User: I'm looking at a nanobody posed against an SMI1/KNR4 family protein, and I want to learn what makes it a better binder. These are the two chains.
Target sequence: MYDPAALEALVAPPSREVPPVDWQQLEERLEFALPLDYKWLVERYGPGSFGDFFRVFQPACQRQGIDLEYQHERTSWALEYLVERGHSLPRMPSELLAFGRSDNGDVAYWITSSSDDPNNWKVAVGEARGPLWEEFDGGVVEWLTAVLSRSYRVAIFPKDFPRRHPAFHPYDL
Starting nanobody: DVQLVESGGGLVQPGGSLRLSCAASESIFSGKAMAWYRQGPGEQRELVAVIFSDGEANYADSVKGRFTISRDNAKNMVYLLMSNLRPEDTAVYYCNRNRDFPWGQGTQVTVSS

Backbone model:
Amino acid sequence: MYDPAALEALVAPPSREVPPVDWQQLEERLEFALPLDYKWLVERYGPGSFGDFFRVFQPACQRQGIDLEYQHERTSWALEYLVERGHSLPRMPSELLAFGRSDNGDVAYWITSSSDDPNNWKVAVGEARGPLWEEFDGGVVEWLTAVLSRSYRVAIFPKDFPRRHPAFHPYDL
Amino acid sequence: DVQLVESGGGLVQPGGSLRLSCAASESIFSGKAMAWYRQGPGEQRELVAVIFSDGEANYADSVKGRFTISRDNAKNMVYLLMSNLRPEDTAVYYCNRNRDFPWGQGTQVTVSS
Repeated sequence: MYDPAALEALVAPPSREVPPVDWQQLEERLEFALPLDYKWLVERYGPGSFGDFFRVFQPACQRQGIDLEYQHERTSWALEYLVERGHSLPRMPSELLAFGRSDNGDVAYWITSSSDDPNNWKVAVGEARGPLWEEFDGGVVEWLTAVLSRSYRVAIFPKDFPRRHPAFHPYDL
Repeated sequence: DVQLVESGGGLVQPGGSLRLSCAASESIFSGKAMAWYRQGPGEQRELVAVIFSDGEANYADSVKGRFTISRDNAKNMVYLLMSNLRPEDTAVYYCNRNRDFPWGQGTQVTVSS
């Protein structure tokens, strides 16, 4: 169960309205049903940066670097290439669906094999240019809340992230 | 068989060219990255090239500059134009949208001395 109030208390959402998303059409193209907490996060915050460091991918976004479908294609290919080159991954590429990226290029994923119900998918974070992986037993909103409150530290991320009083900086819609 | 059909393989001399074709069903192809793989005798299947849904392509180092992947979204077709072929390019070539989707029969390319 995700807690919208906890995240909003940590990082105030933008005052602008985010356009509604055709989730059914997107899910058909992705061939995944998406978690309810992610859908809430997208509709509440939209495109932007958490703590000037982490970006959650957005549906139908003009910015390719944070567009969910564009990034899914590229990250899936990048993972396949790593396997081709003999790298050991903790999960097969087909088990991972990217939902965000750090400024350093680290990628956060849902582990789609961790449950048949997307609302119970766990999170993994992969290091941009190294072998480190971390898993988190919770969804995207729980993970983000834990990271931004410093109740959970992602060892892959810089020691000074998040700074005290992190903010959300929205991008143009 | 019904969902992915590779064709265009054959016997060619070193330095020659071939054009491979892949017919895919709309459900496999539409909105998806498509790739060519190959498997030489006694070898594991390896990735040769990928073309993303928007037409951007990436290549394995061993084929860069010699092979060109392309797609026709209206016909659900993927192509691999192979130039300056070498004996080490001898393999069965497969198209697919990823390694987990069922494979077609492939098409044999033989580059003989």
How does the starting design sit on the target?

Expert: Everything here, poses and changes in binding alike, is computed; nothing has been measured. Residues are numbered sequentially along each chain, not by an antibody scheme. The nanobody lies mainly across helices rich in acidic residues. In CDR1, K32 pairs with the target's E31 and its side chain hydrogen-bonds to the backbone of the target's R29, while A33 makes a backbone hydrogen bond to the target's E73. In CDR2, F52 lies over the target's E73, R74 and W77, S53 hydrogen-bonds to E73 through both backbone and side chain, and D54 and E56 form salt bridges with R74. V50 and the framework residue L47 also touch W77. In CDR3, R97 pairs with the target's E31, R99 with its E80 and E84, and D100 hydrogen-bonds to its S94.

User: Start with CDR2. How would you characterise the impact of F52V plus S53N on the bound state?

Expert: The bound state is predicted to be strongly destabilised, so the best design so far is still the starting one. F52 covers the target's E73, R74 and W77, and S53 holds E73. The mutant has no reliable pose, so its new contacts can't be read. Valine's smaller nonpolar surface may be part of the problem, though S53N changes at the same time.

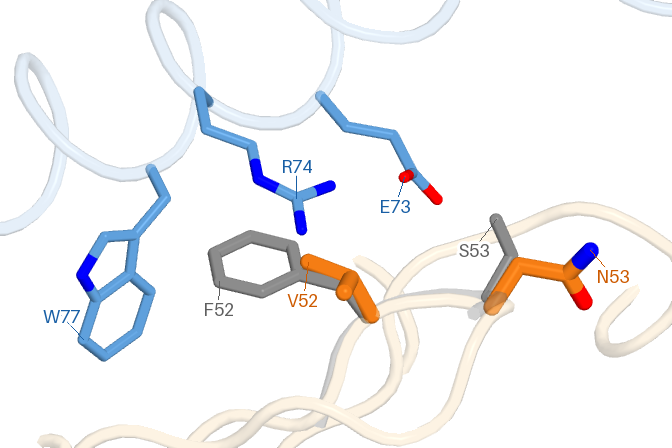
F52V and S53N laid onto the earlier pose, with old side chains in gray, new ones in orange and the target's E73, R74 and W77 in blue. Only one of the repeated predictions is pictured each time, with dashes for its possible hydrogen bonds; the discussion ignores those that don't recur across predictions.

User: How would you describe the impact of F52E with S53R on binding?

Expert: Negative, most likely, and by a wide margin; the starting design stays in place. Again the model gives no pose it can stand behind. An inference from the old contacts is that a charged glutamate is a poor replacement for a nonpolar ring lying against the target's W77. What S53R contributes can't be separated.

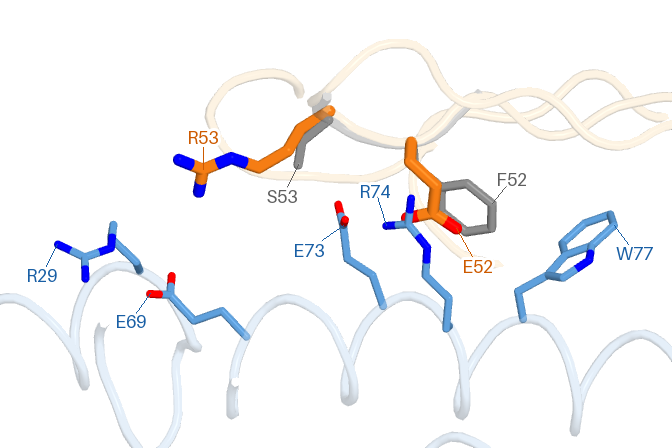
F52E and S53R laid onto the earlier pose, near the target's R29, E69, E73, R74 and W77.

User: Does the CDR1 pair I28T and A33Y reduce binding to the target?

Expert: No, it is predicted to increase it, and both swaps carry forward. Y33 keeps the backbone hydrogen bond to the target's E73 that A33 made, and its side chain now reaches S76 and W77 as well as E73. The larger aromatic surface plausibly helps. Position 28 has no steady target contact before or after, so its share is unknown. There is a cost elsewhere: binder R99 gives up its salt bridge with the target's E80.

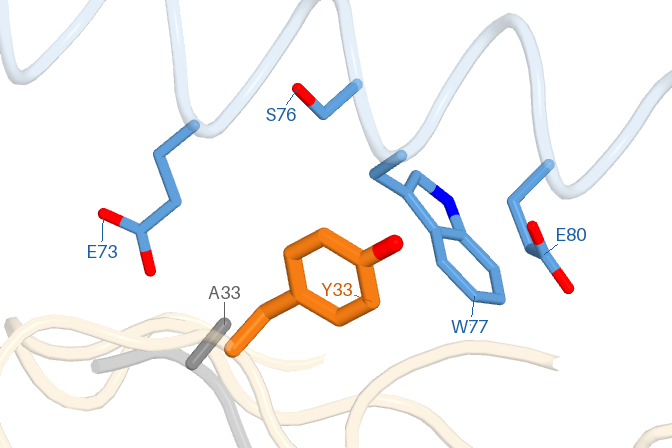
A33Y beside the target's E73, S76, W77 and E80.

User: Consider G31F, M34K and F52Y together. Do they raise, lower or preserve binding to the target?

Expert: They are expected to lower it, so none is kept. The contacts don't explain why. F31 gains a place against the target's R29, where G31 made only slight contact with E73. Y52 touches the same E73, R74 and W77 as F52 did, and position 34 has no steady target contact with either residue. T28 even gains a hydrogen bond to the target's E31.

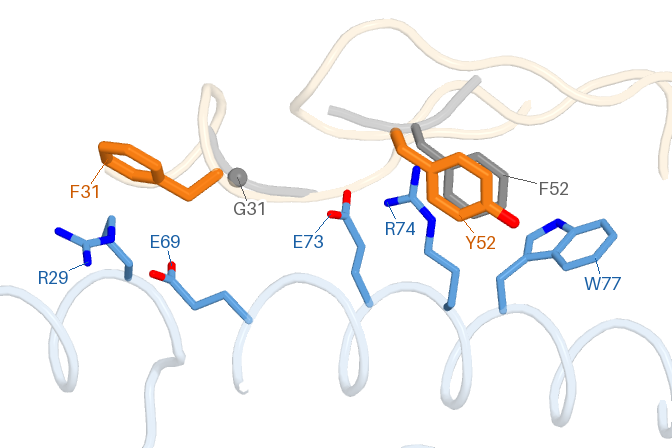
G31F and F52Y near the target's R29, E69, E73, R74 and W77.

User: Could G31F with K32H weaken the interaction with the target?

Expert: Unlikely; the prediction is that it strengthens it, and both swaps join the best design so far. F31 lies against the target's R29. K32 loses its salt bridge with the target's E31, but H32 rests against E31 and its side chain hydrogen-bonds to the backbone of R29. T28 also gains a hydrogen bond to E31. These new contacts may outweigh the lost charge pair, though the mutant doesn't show which swap matters more.

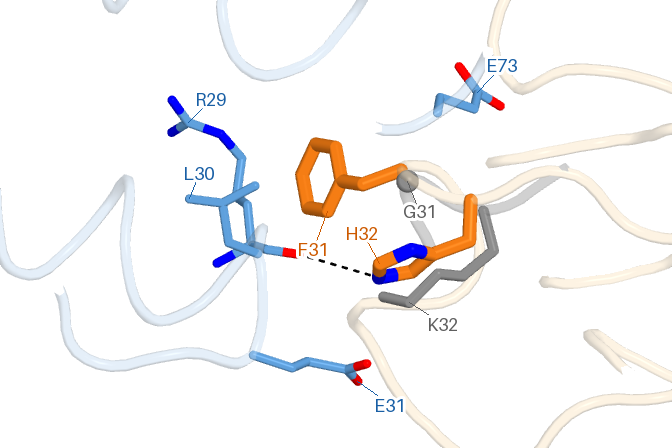
G31F and K32H near the target's R29, L30, E31 and E73.

User: How would you characterise the impact of E26K, F52V and D100E on the bound state?

Expert: As strongly destabilised, by prediction; all three are dropped. E26 in CDR1 sits near the target's E31, acid beside acid, yet K26 finds no steady contact there. E100 keeps its hydrogen bonding to the target's S94. The clearer loss is at position 52, where V52 touches only R74, and L47 also comes away from W77 and Y81. Valine's smaller size may explain the lost coverage, but three swaps changed together.

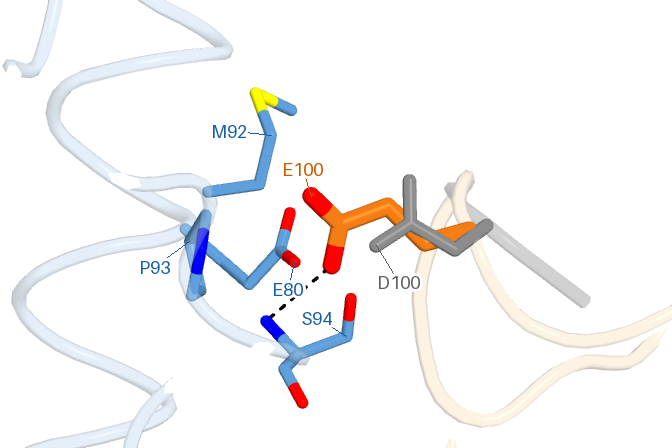
D100E near the target's E80, M92, P93 and S94.

User: How would you describe the impact of E26D, Y33E and F52P on binding?

Expert: Strongly negative, most likely, so the best design so far is unchanged. The modelled nanobody moves to a different pose. There E33 makes a salt bridge with the target's R129 and a backbone hydrogen bond to its N104, while D26 and P52 have no steady contact. One inference is that an acidic side chain at 33 suits the original site, with the target's E73 close by, less well than tyrosine.

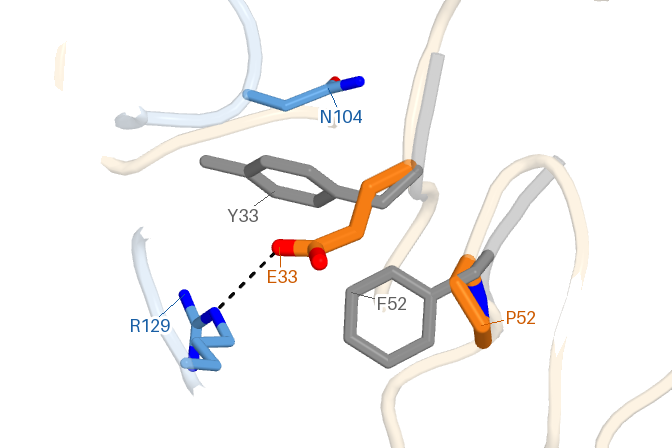
Y33E and F52P, with the old binder laid onto the new pose, near the target's N104 and R129.

User: Does the set S30E, F31Y and Y33A reduce binding to the target?

Expert: Yes, it is predicted to reduce it, and the set is not kept. Y31 still lies against the target's R29, and position 30 has no steady contact either way. A33 keeps the backbone hydrogen bond to the target's E73 but loses the side-chain contact with E73, S76 and W77, and L47 leaves Y81. The lost surface at 33 may contribute, though R99 regains its salt bridge with the target's E80.

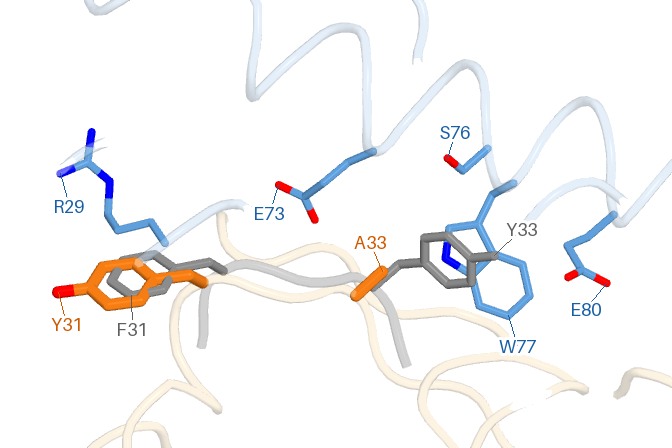
F31Y and Y33A near the target's R29, E73, S76, W77 and E80.

User: Consider Y33G with F52Y. Does the pair raise, lower or preserve binding to the target?

Expert: It is expected to lower it substantially, so Y33 and F52 stay. G33 retains only its backbone hydrogen bond to the target's E73, while Y52 keeps all of F52's contacts. Binder residues A35 and Y37 move onto W77, but H32 loses its hydrogen bond to the backbone of R29. Those changes are mixed and don't account for the size of the drop.

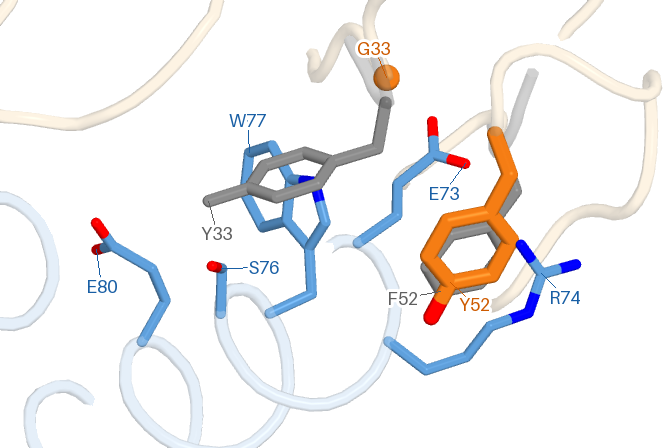
Y33G and F52Y near the target's E73, R74, S76, W77 and E80.

User: Could F31Y with S53D weaken the interaction with the target?

Expert: Yes, it likely weakens it a great deal, and neither swap is adopted. Y31 stays against the target's R29. D53 keeps the backbone hydrogen bond to the target's E73 but loses the one S53 made with its side chain. Repulsion between two acids is a reasonable inference, though H32 also loses its bond to the backbone of R29.

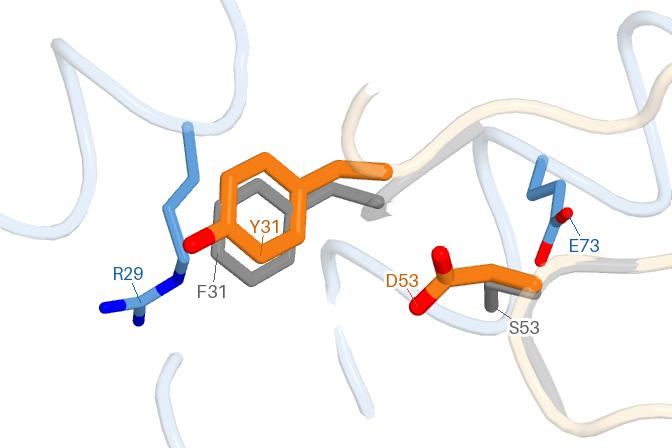
F31Y and S53D near the target's R29 and E73.

User: How would you characterise the impact of F31Y and Y33A, without S30E, on the bound state?

Expert: It is predicted to be destabilised, so F31 and Y33 remain. A33 again has only the backbone hydrogen bond to the target's E73, and L47 again leaves Y81. H32 trades its bond to the backbone of R29 for one to E31. As S30E is absent, it isn't needed for the loss; the smaller side chain at 33 remains a plausible contributor, but F31Y is still mixed in.

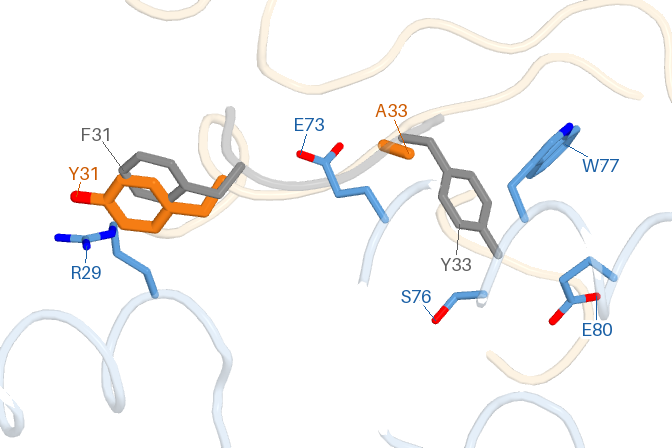
F31Y and Y33A near the target's R29, E73, S76, W77 and E80.

User: How would you describe the impact of E26G, F31M and D100S on binding?

Expert: Negative, most likely, and heavily so; the best design so far stands. M31 reaches the target's R29 and E69, and G26 removes an acid near E31. In CDR3, though, D100 had hydrogen-bonded to the target's S94, and S100 has no steady contact at all. The shorter, uncharged side chain may be one reason. T28 and H32 lose hydrogen bonds too, so the blame can't be assigned to one swap.

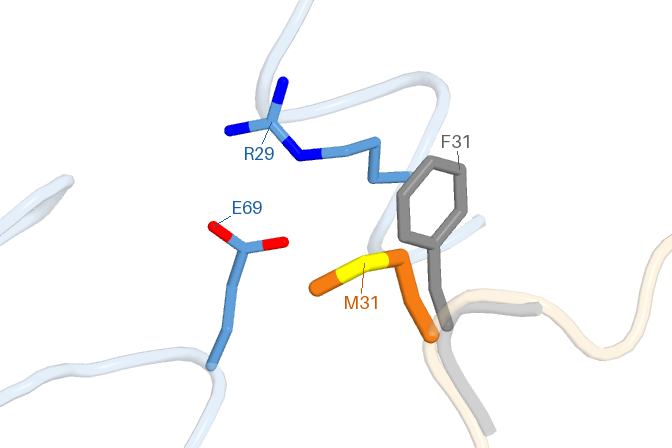
F31M near the target's R29 and E69.

User: Does the combination Y33G, F52L and N98G reduce binding to the target?

Expert: No, it is predicted to increase it, and all three swaps carry forward. L52 covers the same E73, R74 and W77 as F52, so a nonpolar side chain of this size seems to suffice without a ring. G33 keeps the backbone hydrogen bond to E73. Binder A35 now touches the target's W77 and V50 reaches Y81, which may offset the loss of Y33's side chain. In CDR3, N98 had rested against the target's E80; G98 makes only slight contact. The three effects aren't separated.

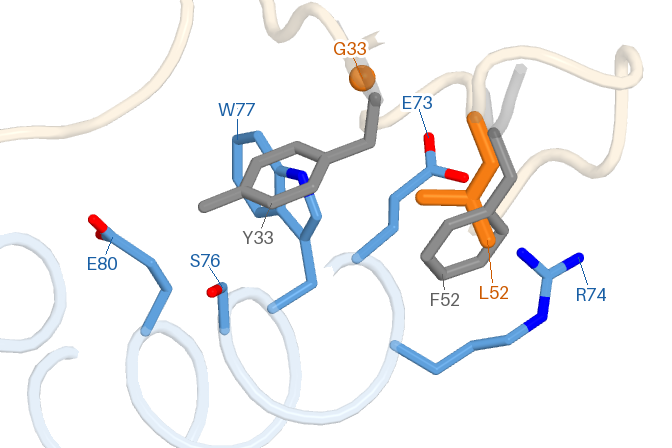
Y33G and F52L near the target's E73, R74, S76, W77 and E80.

User: Consider N58Q with D100I. Does the pair raise, lower or preserve binding to the target?

Expert: It is expected to lower it sharply, so both are left out. Q58 at the end of CDR2 gains contact with the target's Y81. I100, however, has no steady contact, whereas D100 hydrogen-bonded to S94 and touched M92. Isoleucine's side chain cannot form hydrogen bonds, which plausibly matters here, although R99 also loses its backbone hydrogen bond to E80.

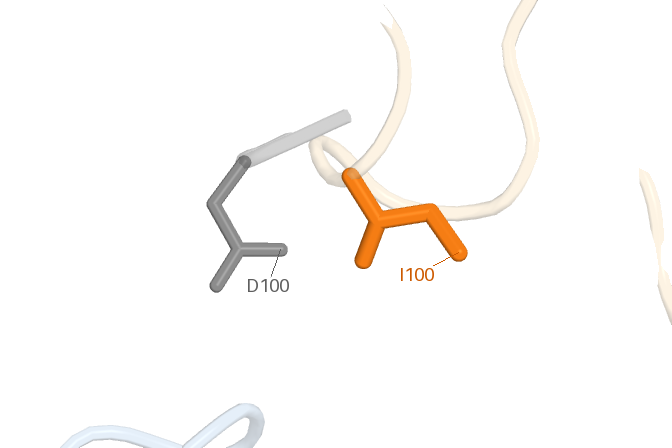
D100I with the old binder laid onto the new pose, where no target residue is close enough to be drawn.

User: Could S53L with G98S weaken the interaction with the target?

Expert: Yes, it likely weakens it greatly, so S53 and G98 stay. L53 touches the target's E73 and keeps the backbone hydrogen bond, but its nonpolar side chain cannot replace serine's hydrogen bond to that acid. That may be part of the reason. S98 makes only slight contact with E80, and T28 loses its contacts with E31.

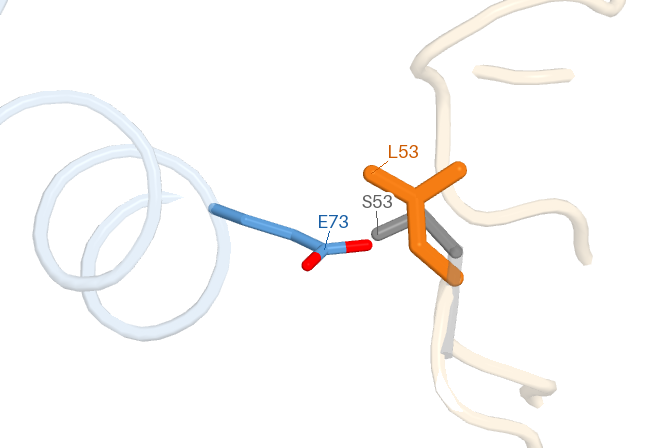
S53L beside the target's E73.

User: How would you characterise the impact of G33A and L52V on the bound state?

Expert: As strongly destabilised, by prediction, and neither swap is kept. A33 adds contact with the target's E73 and W77, but V52 touches only R74, where L52 also covered E73 and W77. Valine's smaller reach is a plausible factor. The target's S94 also loses contacts with D100 and F101.

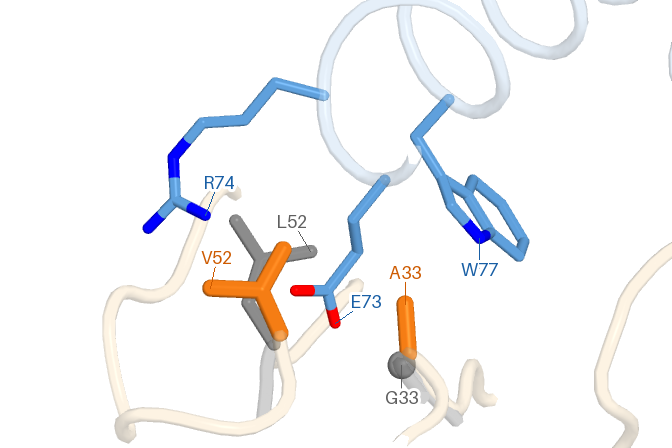
G33A and L52V near the target's E73, R74 and W77.

User: How would you describe the impact of V50I, L52A and D54A on binding?

Expert: Strongly negative, most likely; the best design so far is unchanged. No trustworthy pose emerges, so the new contacts are unknown. Before the swaps, V50 touched the target's W77 and Y81, L52 covered E73, R74 and W77, and D54 paired with R74. Alanine offers little surface at 52 and no charge at 54, which may both matter.

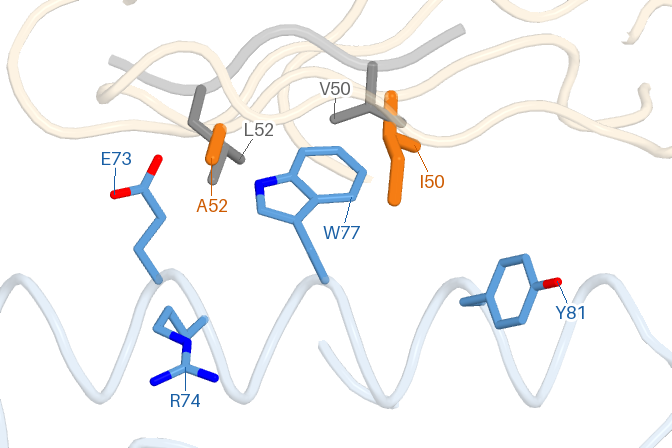
V50I and L52A near the target's E73, R74, W77 and Y81.

User: Which design comes out best overall?

Expert: The one carrying I28T, G31F, K32H, A33G, F52L and N98G relative to the start. Its binding is predicted to be far stronger than the starting design's, with a confident modelled interface. Whether it really binds is unknown.
Final nanobody: DVQLVESGGGLVQPGGSLRLSCAASESTFSFHGMAWYRQGPGEQRELVAVILSDGEANYADSVKGRFTISRDNAKNMVYLLMSNLRPEDTAVYYCNRGRDFPWGQGTQVTVSS

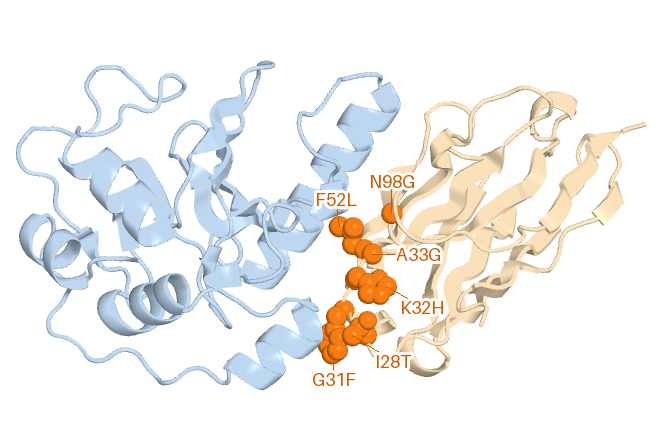
The whole final complex, with the target in pale blue, the binder in pale orange and the side chains that differ from the start as orange spheres.

User: So what does this target want from a binder?

Expert: The predictions favor a nonpolar patch over the target's W77, framed by polar and charged contacts. Position 52 is central: phenylalanine or leucine suits it, while every mutant with valine, alanine, proline, glutamate or tyrosine there fell. Position 53 favors serine, which bonds to the target's E73 twice; asparagine, arginine, aspartate and leucine all appeared in much weaker mutants.

At 33, the backbone bond to E73 is the constant, and the best side chain depends on its neighbours: tyrosine worked beside F52, glycine beside L52 and G98. Phenylalanine at 31 and histidine at 32 came in together, against R29 and E31. Keep aspartate at 100 for S94, since glutamate, serine and isoleucine all came with large losses.

Charge should complement the target: acids at 54 and 56 face its R74, and arginines at 97 and 99 face its E31 and E84. Of these four, only D54 was varied, and never alone. Avoid shrinking 52 or placing an acid against E73. Removing E26, which sits near the target's E31, looks tempting, but no mutant that did so improved. Most swaps were tested in company, so treat these as leanings, not rules.